# Reading a nanobody's interface, swap by swap

The target is a DUF1330 domain-containing protein from Gordonia sp.

Target sequence: MELCCLIWATQGNAEGATEYEDEVLALLPDYGGEVVARAIGPGLDDMPHETQFLRLPDQQSLDAYLGDPRRLELNDQREELIERTIVYPVRVTGHR

Starting nanobody (both chains numbered sequentially): EVQLVESGGGLVQAGGSLRLSCVASGIMIWAQNFAWYRQPPGNERDWVATIKRRSTEYADSVKGRFTVSRDNAKNTLYLQMNSLEPEDTATYYCWDIDINIWGQGTLVTVSS

Predicted starting complex, target first:
């Protein structure tokens, strides 16, 4: 399954949000997942700070990733650093 | 297209229980914020409950009787309604707060 993740940092926390995302994305390989692409921008004019394209084998792998104790230990930090997240299924095509 | 579709409404006697479902398509629900609203016949929509990633809130009129939850695997939100009263009669709506999309609603009728 392929996902697009749009992530908004809380005001003043763009760097911390990127560091949080570094940590949780590093766990994806344990669940057969990968970051296909990741774009980090300034978050201007209500645009997301990060746009990520993720790939995982199935919904069960995604649920296991979301429930990883290492992610759960970071929940309080996430509440401070991430204002909004939108996730939706996509089909990632290759670039030429 | 992003859609929210409520179901599980119907006729139930006072003191009974119902579980409403809100199935999302075109988005994954696990990181987003949602609310349940209800519209009694001839009245405005009233807030019932909010479910955020790590918190839930309830209107005073439903605290202890209603519980919100989500099932990420089914991409579905739930409203469990217990100890129903005739005053709970309404059309129930789910709302995705982050993208401002409403479902079509499901009718709950509680008879005395």
């Amino acid at each position: 399954m392929e996902l697009c993740c749009l992530i908004w940092a809380t005001q003043g926390n763009a760097e911390g949000a990127t560091e949080y995302e570094d940590e949780v994305l590093a766990l994806l390989p344990d669940y057969g997942g990968e970051v296909v692409a990741r774009a980090i921008g300034p978050g201007l004019d209500d645009m997301p700070h990060e746009t990520q394209f993720l790939r995982l084998p199935d919904q069960q792998s995604l649920d296991a990733y979301l429930g990883d104790p290492r992610r759960l230990e970071l929940n309080d930090q996430r509440e401070e650093l991430i204002e909004r997240t939108i996730v939706y299924p996509v089909r990632v095509t290759g670039h030429r | 297209e992003v859609q929210l579709v409520e179901s599980g409404g119907g006729l139930v006697q006072a003191g009974g229980s119902l579980r409403l479902s809100c199935v999302a398509s075109g988005i994954m629900i696990w990181a987003q914020n949602f609310a349940w609203y209800r519209q009694p016949p001839g009245n405005e929509r009233d807030w019932v409950a909010t479910i955020k990633r790590r918190s839930t809130e309830y209107a005073d009129s439903v605290k202890g009787r209603f519980t919100v939850s989500r099932d990420n695997a089914k991409n579905t939100l739930y409203l469990q309604m217990n100890s129903l009263e005739p005053e709970d009669t309404a059309t129930y709506y789910c709302w995705d707060i982050d993208i401002n999309i409403w479902g079509q609603g499901t009718l709950v009728t509680v008879s005395s």

All structures and outcomes here are computed predictions, and none has been checked by experiment.

## The CDR1 and CDR2 loops

Step 1. In the binder's CDR2, Arg53 forms a salt bridge with target Glu79 and a hydrogen bond with Asn75, but lies near the positive Arg71 and Arg78. Binder Arg54 touches target Asn75 and Glu79 and pairs with Asp76. What happens with tyrosine in place of Arg53 and tryptophan in place of Arg54?

Result: A predicted gain, and both swaps are kept. Tyr53 hydrogen-bonds to Arg71 and rests against Asn75 and Arg78, while Trp54 covers Asn75 and hydrogen-bonds to Asp76. Binder Ser55 now bonds to Glu79. Relief from charge repulsion may outweigh the lost salt bridges.

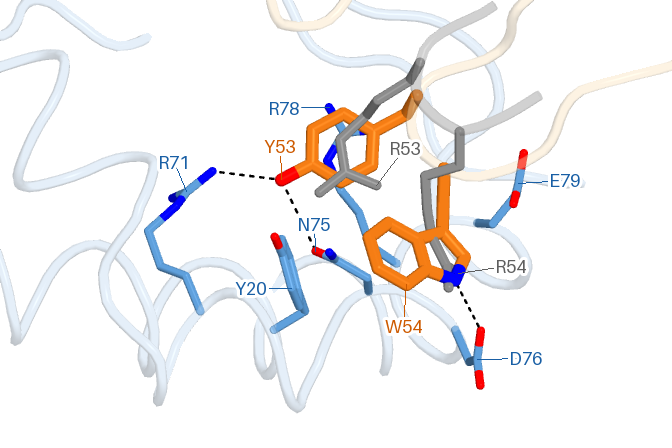
Tyrosine and tryptophan (orange) in place of Arg53 and Arg54 (gray), near target Arg71, Asn75, Asp76, Arg78 and Glu79 (blue). Only one of the repeated predictions is pictured each time, with dashes for its possible hydrogen bonds; the text follows the consensus of the predictions, so the two can differ.

Step 2. In CDR1, Ala31 sits against target Thr85, and Asn33 grazes target Glu83. How does the binder fare with leucine in place of Ala31 and aspartate in place of Asn33?

Result: Computed binding goes down sharply. Leu31 also reaches target Val87, but Asp33 makes no lasting contact and Trp54 loses its bond to Asp76. Extra bulk may shift the loops, or Glu83 may repel the new acid.

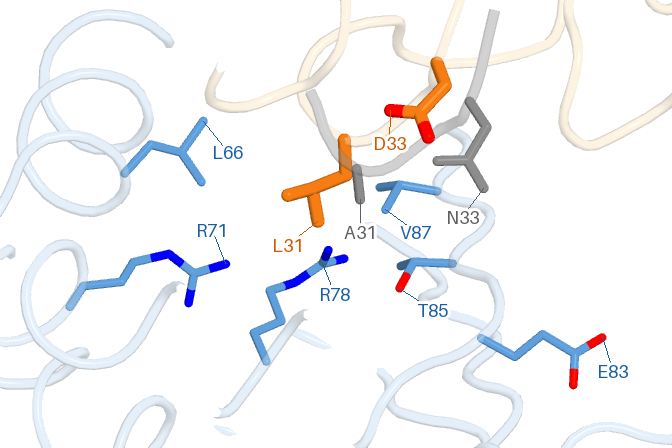
Leucine in place of Ala31 and aspartate in place of Asn33, with target Glu83, Thr85 and Val87.

Step 3. Binder Ile27 brushes target Val87 and Tyr88, while Trp54 meets Asn75 and Asp76. What comes of valine in place of Ile27 and histidine in place of Trp54?

Result: Computed binding goes up, making this the best design so far. His54 keeps both partners and adds a backbone hydrogen bond with target Glu79, which binder Lys52 now touches too. Val27 stays peripheral. The added contacts may help, though neither swap is tested alone.

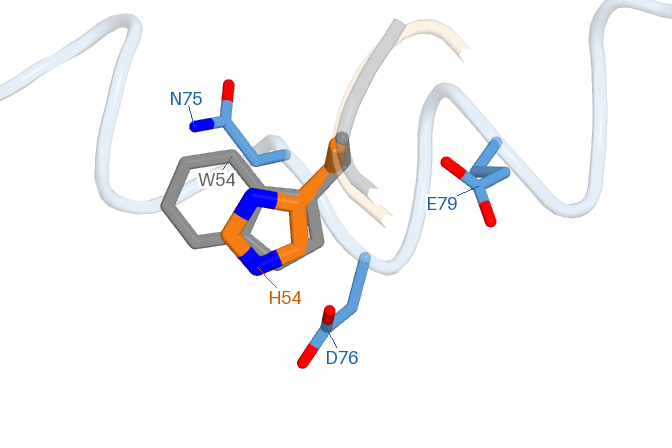
Histidine in place of Trp54, with target Asn75, Asp76 and Glu79.

## The target's helical face and neighbouring strand

Step 4. Binder Tyr53 contacts target Arg71, Asn75 and Arg78, and His54 contacts Asn75, Asp76 and Glu79. What follows from glutamate in place of Tyr53 and tryptophan in place of His54?

Result: The predicted loss is large. Glu53 forms a salt bridge with Arg78, and Trp54 lies against target Leu72 and Asn75. The hydrogen bonds to Arg71, Asp76 and Glu79 disappear, and the new charge pair apparently cannot compensate in this setting.

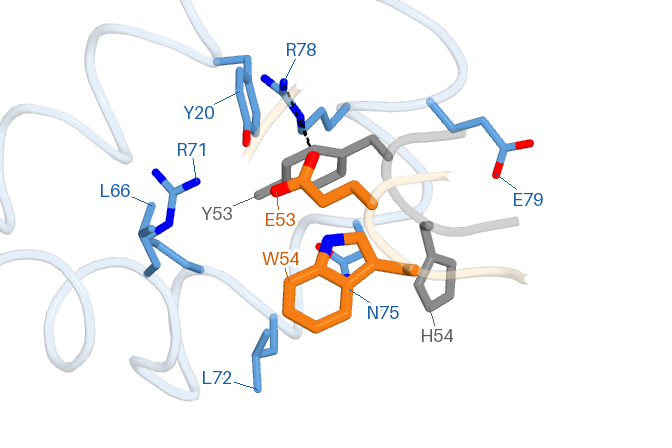
Glutamate in place of Tyr53 and tryptophan in place of His54, with target Arg71, Leu72, Asn75, Arg78 and Glu79.

Step 5. In the step 3 design, CDR1's Met28 touches target Leu3, Leu62 and Val87, with a backbone-to-backbone hydrogen bond to Val87. What if leucine in place of Met28 accompanies glutamate in place of Tyr53 and tryptophan in place of His54?

Result: This brings a predicted gain, and all three swaps carry forward. Only Leu28 separates it from step 4, so leucine makes the difference in this combination. It keeps the backbone bond and confines its packing to Val87. Glu53 pairs with Arg78, Trp54 lies across Asn75, Arg78 and Glu79, and binder Trp30 gains Arg71 and Arg78. The shorter, branched side chain may let both loops settle better against the helical face.

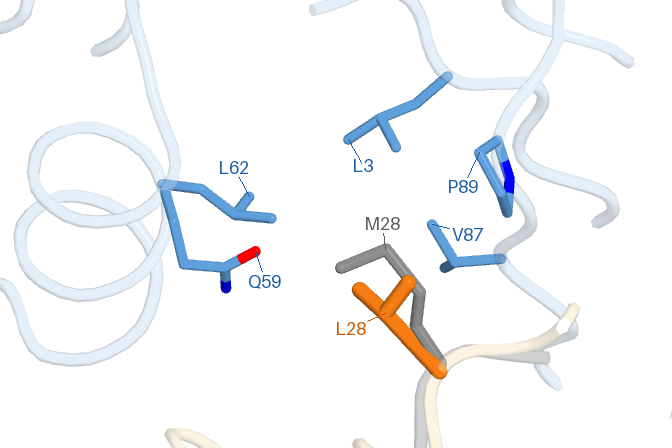
Leucine in place of Met28, with target Leu3, Leu62 and Val87.

Step 6. Binder Trp30 spans target Leu66, Arg71, Arg78 and Val87, and Trp54 covers Asn75, Arg78 and Glu79. What is the effect of serine in place of Trp30 and arginine in place of Trp54?

Result: A large predicted loss, with no reliable docking of the binder. Serine probably cannot fill the space between helices and strand, and arginine would bring positive charge near Arg78.

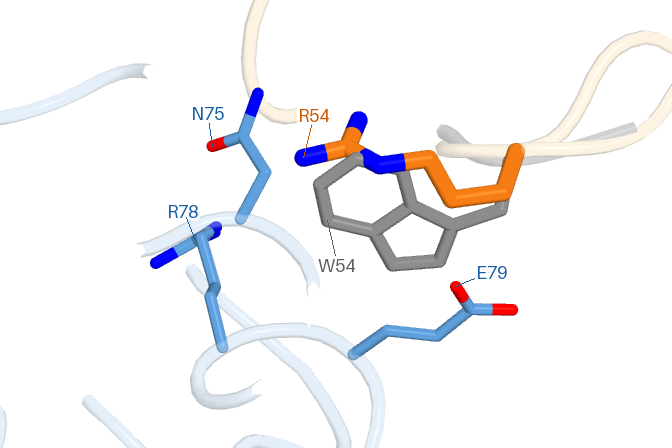
Arginine in place of Trp54, laid onto the earlier design's pose, with target Asn75, Arg78 and Glu79.

Step 7. Binder Leu28 holds target Val87, and Glu53 pairs with target Arg78. How do phenylalanine in place of Leu28 and arginine in place of Glu53 affect the fit?

Result: Computed binding falls steeply, and the binder's position becomes uncertain. The rigid ring might crowd the strand, while the charge reversal would turn attraction into repulsion.

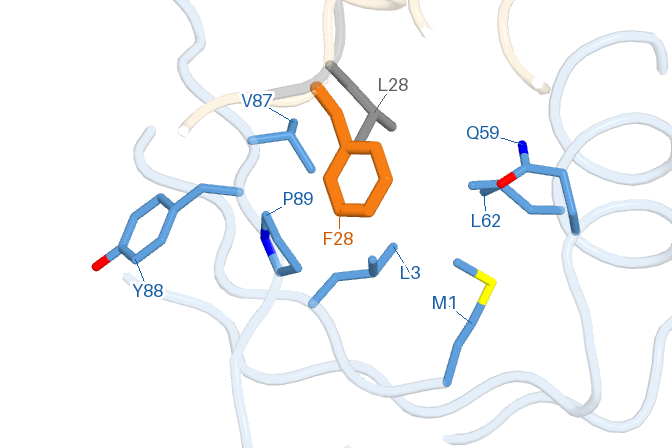
Phenylalanine in place of Leu28, with target Leu3, Leu62, Val87 and Pro89.

## CDR1 and CDR3 along the strand

Step 8. CDR3's Asp98 rests against target Arg84 and makes a backbone hydrogen bond with it, while Leu28 meets Val87 farther along the strand. What about phenylalanine in place of Leu28 and isoleucine in place of Asp98?

Result: Again the predicted loss is large, with no trustworthy placement. Phe28 is a recurring suspect, but isoleucine also removes a negative charge beside Arg84.

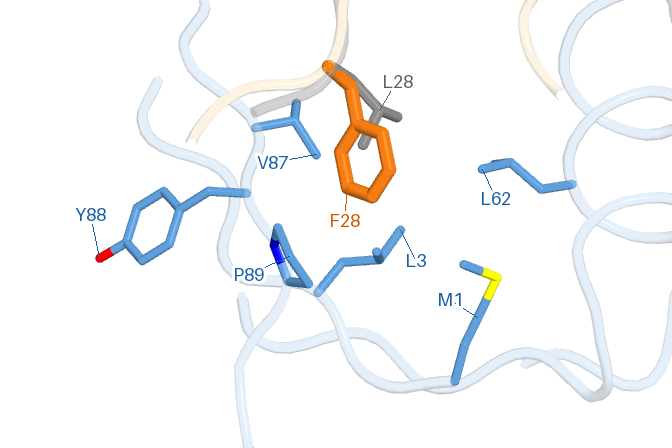
Phenylalanine in place of Leu28, with target Leu3, Val87 and Tyr88.

Step 9. Binder Val27 skims the target strand from Ile86 to Pro89, next to Leu28 on Val87, and Asp98 meets Arg84. What do histidine in place of Val27, phenylalanine in place of Leu28 and asparagine in place of Asp98 do together?

Result: Computed binding drops far, and no dependable complex emerges. Asparagine nearly matches aspartate's shape, which points toward the lost charge or the CDR1 rings without separating them.

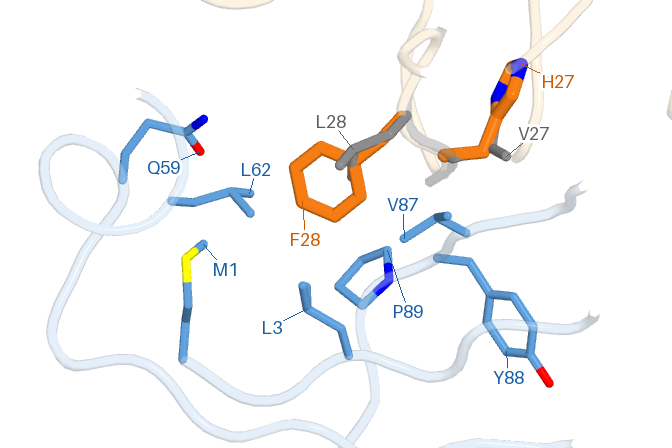
Histidine in place of Val27 and phenylalanine in place of Leu28, with target Val87, Tyr88 and Pro89.

## Around target Arg78

Step 10. Binder Ala31 lightly touches target Arg78 and Thr85, and Glu53 bridges to Arg78. What happens with glycine in place of Ala31 and arginine in place of Glu53?

Result: The design takes a heavy predicted loss. Gly31 keeps the same faint contacts. Arg53 hydrogen-bonds to target Asn75 but sits beside Arg78, which Trp54 no longer covers. Repulsion is a likely cause, though glycine may also loosen CDR1.

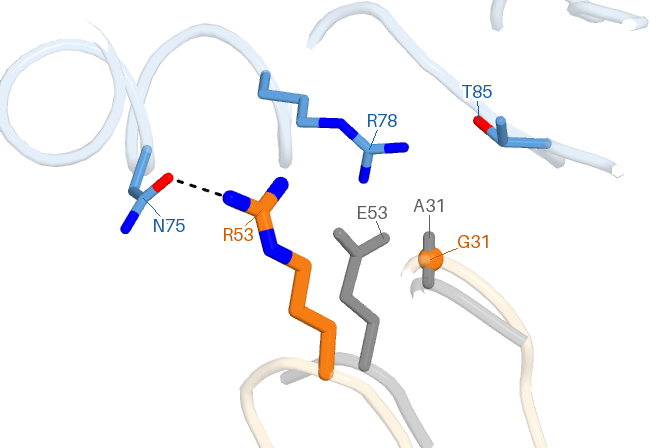
Glycine in place of Ala31 and arginine in place of Glu53, with target Asn75, Arg78 and Thr85.

Step 11. Binder Val27 borders the strand, Glu53 pairs with target Arg78, and CDR3's Ile99 leans on target Ile86. How does the design respond to leucine in place of Val27, threonine in place of Glu53 and leucine in place of Ile99?

Result: Computed binding goes well down. Leu27 remains marginal and Leu99 still meets Ile86, but the short, neutral Thr53 hardly reaches Arg78, and Trp30 loses that residue. A weaker hold on Arg78 plausibly outweighs the packing gained elsewhere.

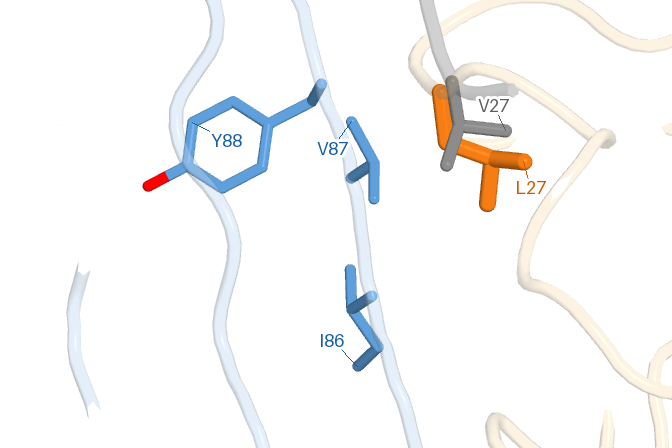
Leucine in place of Val27, with target Ile86, Val87 and Tyr88.

Step 12. Both of the binder's interface tryptophans touch target Arg78, with Trp30 also reaching Leu66 and Val87, and Trp54 reaching Glu79. What follows from tyrosine in place of Trp30 and aspartate in place of Trp54?

Result: A major predicted loss leaves the binding position unresolved. Tyrosine's smaller ring may not span the same surface, and aspartate would put a negative charge near Glu79.

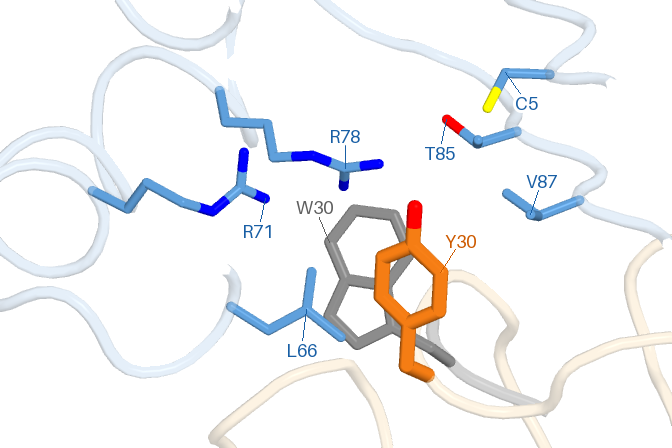
Tyrosine in place of Trp30, with target Leu66, Arg71, Arg78 and Val87.

Step 13. Binder Gly26 grazes target Tyr88 and Pro89, Ala31 grazes Arg78 and Thr85, and Asp98 meets Arg84. What comes of serine in place of Gly26, phenylalanine in place of Ala31 and glutamate in place of Asp98?

Result: Computed binding is much lower. Ser26 stays at the edge, and Glu98 gains a salt bridge with Arg84. Phe31 contacts target Leu66, Arg78, Thr85 and Val87, while Trp30 loses Arg71, Arg78 and Val87. The new ring seems to compete for the tryptophan's site.

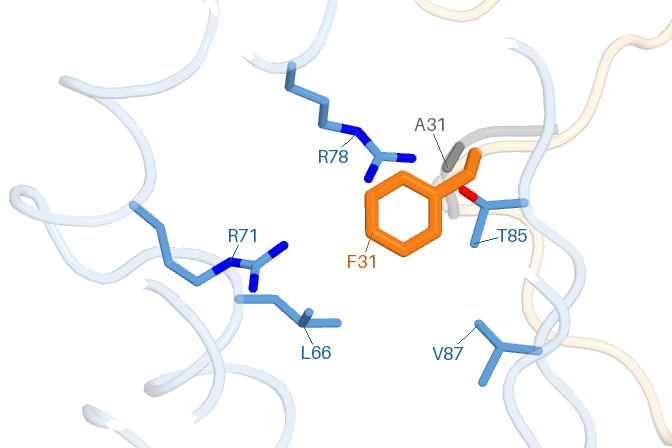
Phenylalanine in place of Ala31, with target Leu66, Arg78, Thr85 and Val87.

Step 14. Binder Leu28 lies on target Val87, Ala31 near Thr85, and Trp54 over Asn75, Arg78 and Glu79. What if we use methionine in place of Leu28, glutamine in place of Ala31 and histidine in place of Trp54?

Result: The outcome is a large predicted loss. Met28 spreads to target Leu3, Tyr88 and Pro89, Gln31 presses on Arg78 and Thr85, and His54 hydrogen-bonds to Asn75. Trp30 loses Arg71 and Arg78. Met28 and His54 served in step 3, so the trouble may lie in Gln31 or in combining them with Glu53.

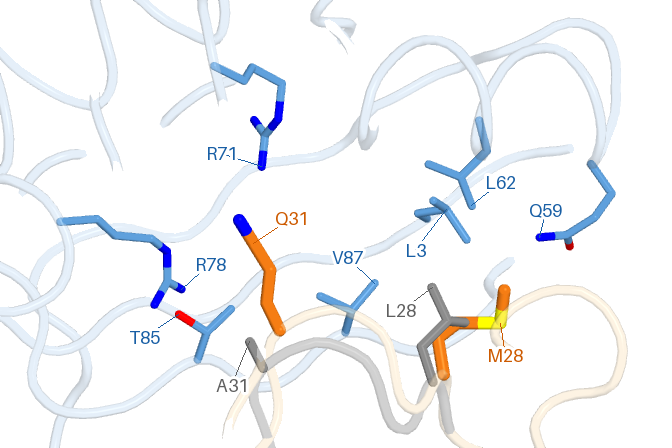
Methionine in place of Leu28 and glutamine in place of Ala31, with target Leu3, Arg78, Thr85 and Val87.

## Backbone contacts at target Val87 and Arg84

Step 15. Binder Gly26 sits near target Pro89, while Leu28 and Asp98 make backbone bonds with Val87 and Arg84. What is the effect of serine in place of Gly26, proline in place of Leu28 and serine in place of Asp98?

Result: Computed binding plunges, with no convincing arrangement of the chains. Proline has no amide hydrogen and constrains the backbone, so it could disrupt pairing with Val87, although the other swaps may contribute.

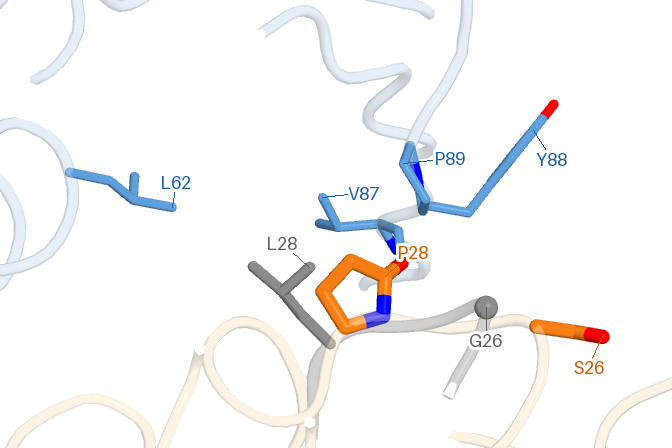
Serine in place of Gly26 and proline in place of Leu28, with target Val87, Tyr88 and Pro89.

Step 16. With binder Leu28 on target Val87 and Asp98 on target Arg84, what happens given phenylalanine in place of Leu28 and proline in place of Asp98?

Result: The predicted loss is severe, and the binder cannot be placed with confidence. Proline could disturb the bond with Arg84. Every Phe28 variant loses its docking, but each also changes Glu53 or Asp98.

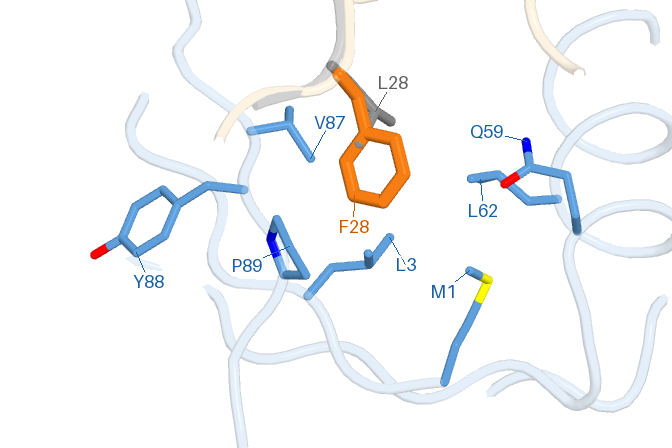
Phenylalanine in place of Leu28, with target Leu62, Val87, Tyr88 and Pro89.

## What this target wants

The best design overall comes from step 5 and carries Val27, Leu28, Glu53 and Trp54. Its modelled interface is confident, and its predicted binding is far better than the start's.

Final sequence: EVQLVESGGGLVQAGGSLRLSCVASGVLIWAQNFAWYRQPPGNERDWVATIKEWSTEYADSVKGRFTVSRDNAKNTLYLQMNSLEPEDTATYYCWDIDINIWGQGTLVTVSS

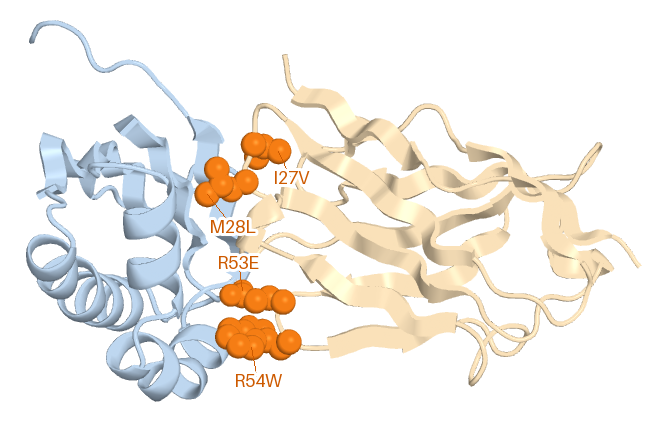
The final complex, with the target pale blue, the binder pale orange and the side chains that differ from the start as orange spheres.

Along the target's strand, the predictions favor leucine at binder position 28, backbone-bonded to Val87, with Asp98 against Arg84 and an aliphatic Ile99 against Ile86. On the helical face, they favor surrounding target Arg78 with a broad Trp30 that also reaches Leu66 and Val87, an acidic Glu53, and Trp54 extending over Asn75 and Glu79. That CDR2 pair pays off with Leu28 but not with Met28.

The predictions also favor keeping Ala31, which probably leaves room for Trp30. They weigh against positive charge at 53, smaller residues at 30, charged residues at 54, and phenylalanine or proline at 28. These cautions are inferred from combined swaps, and the designs repeatedly show that added contacts can accompany weaker predicted binding.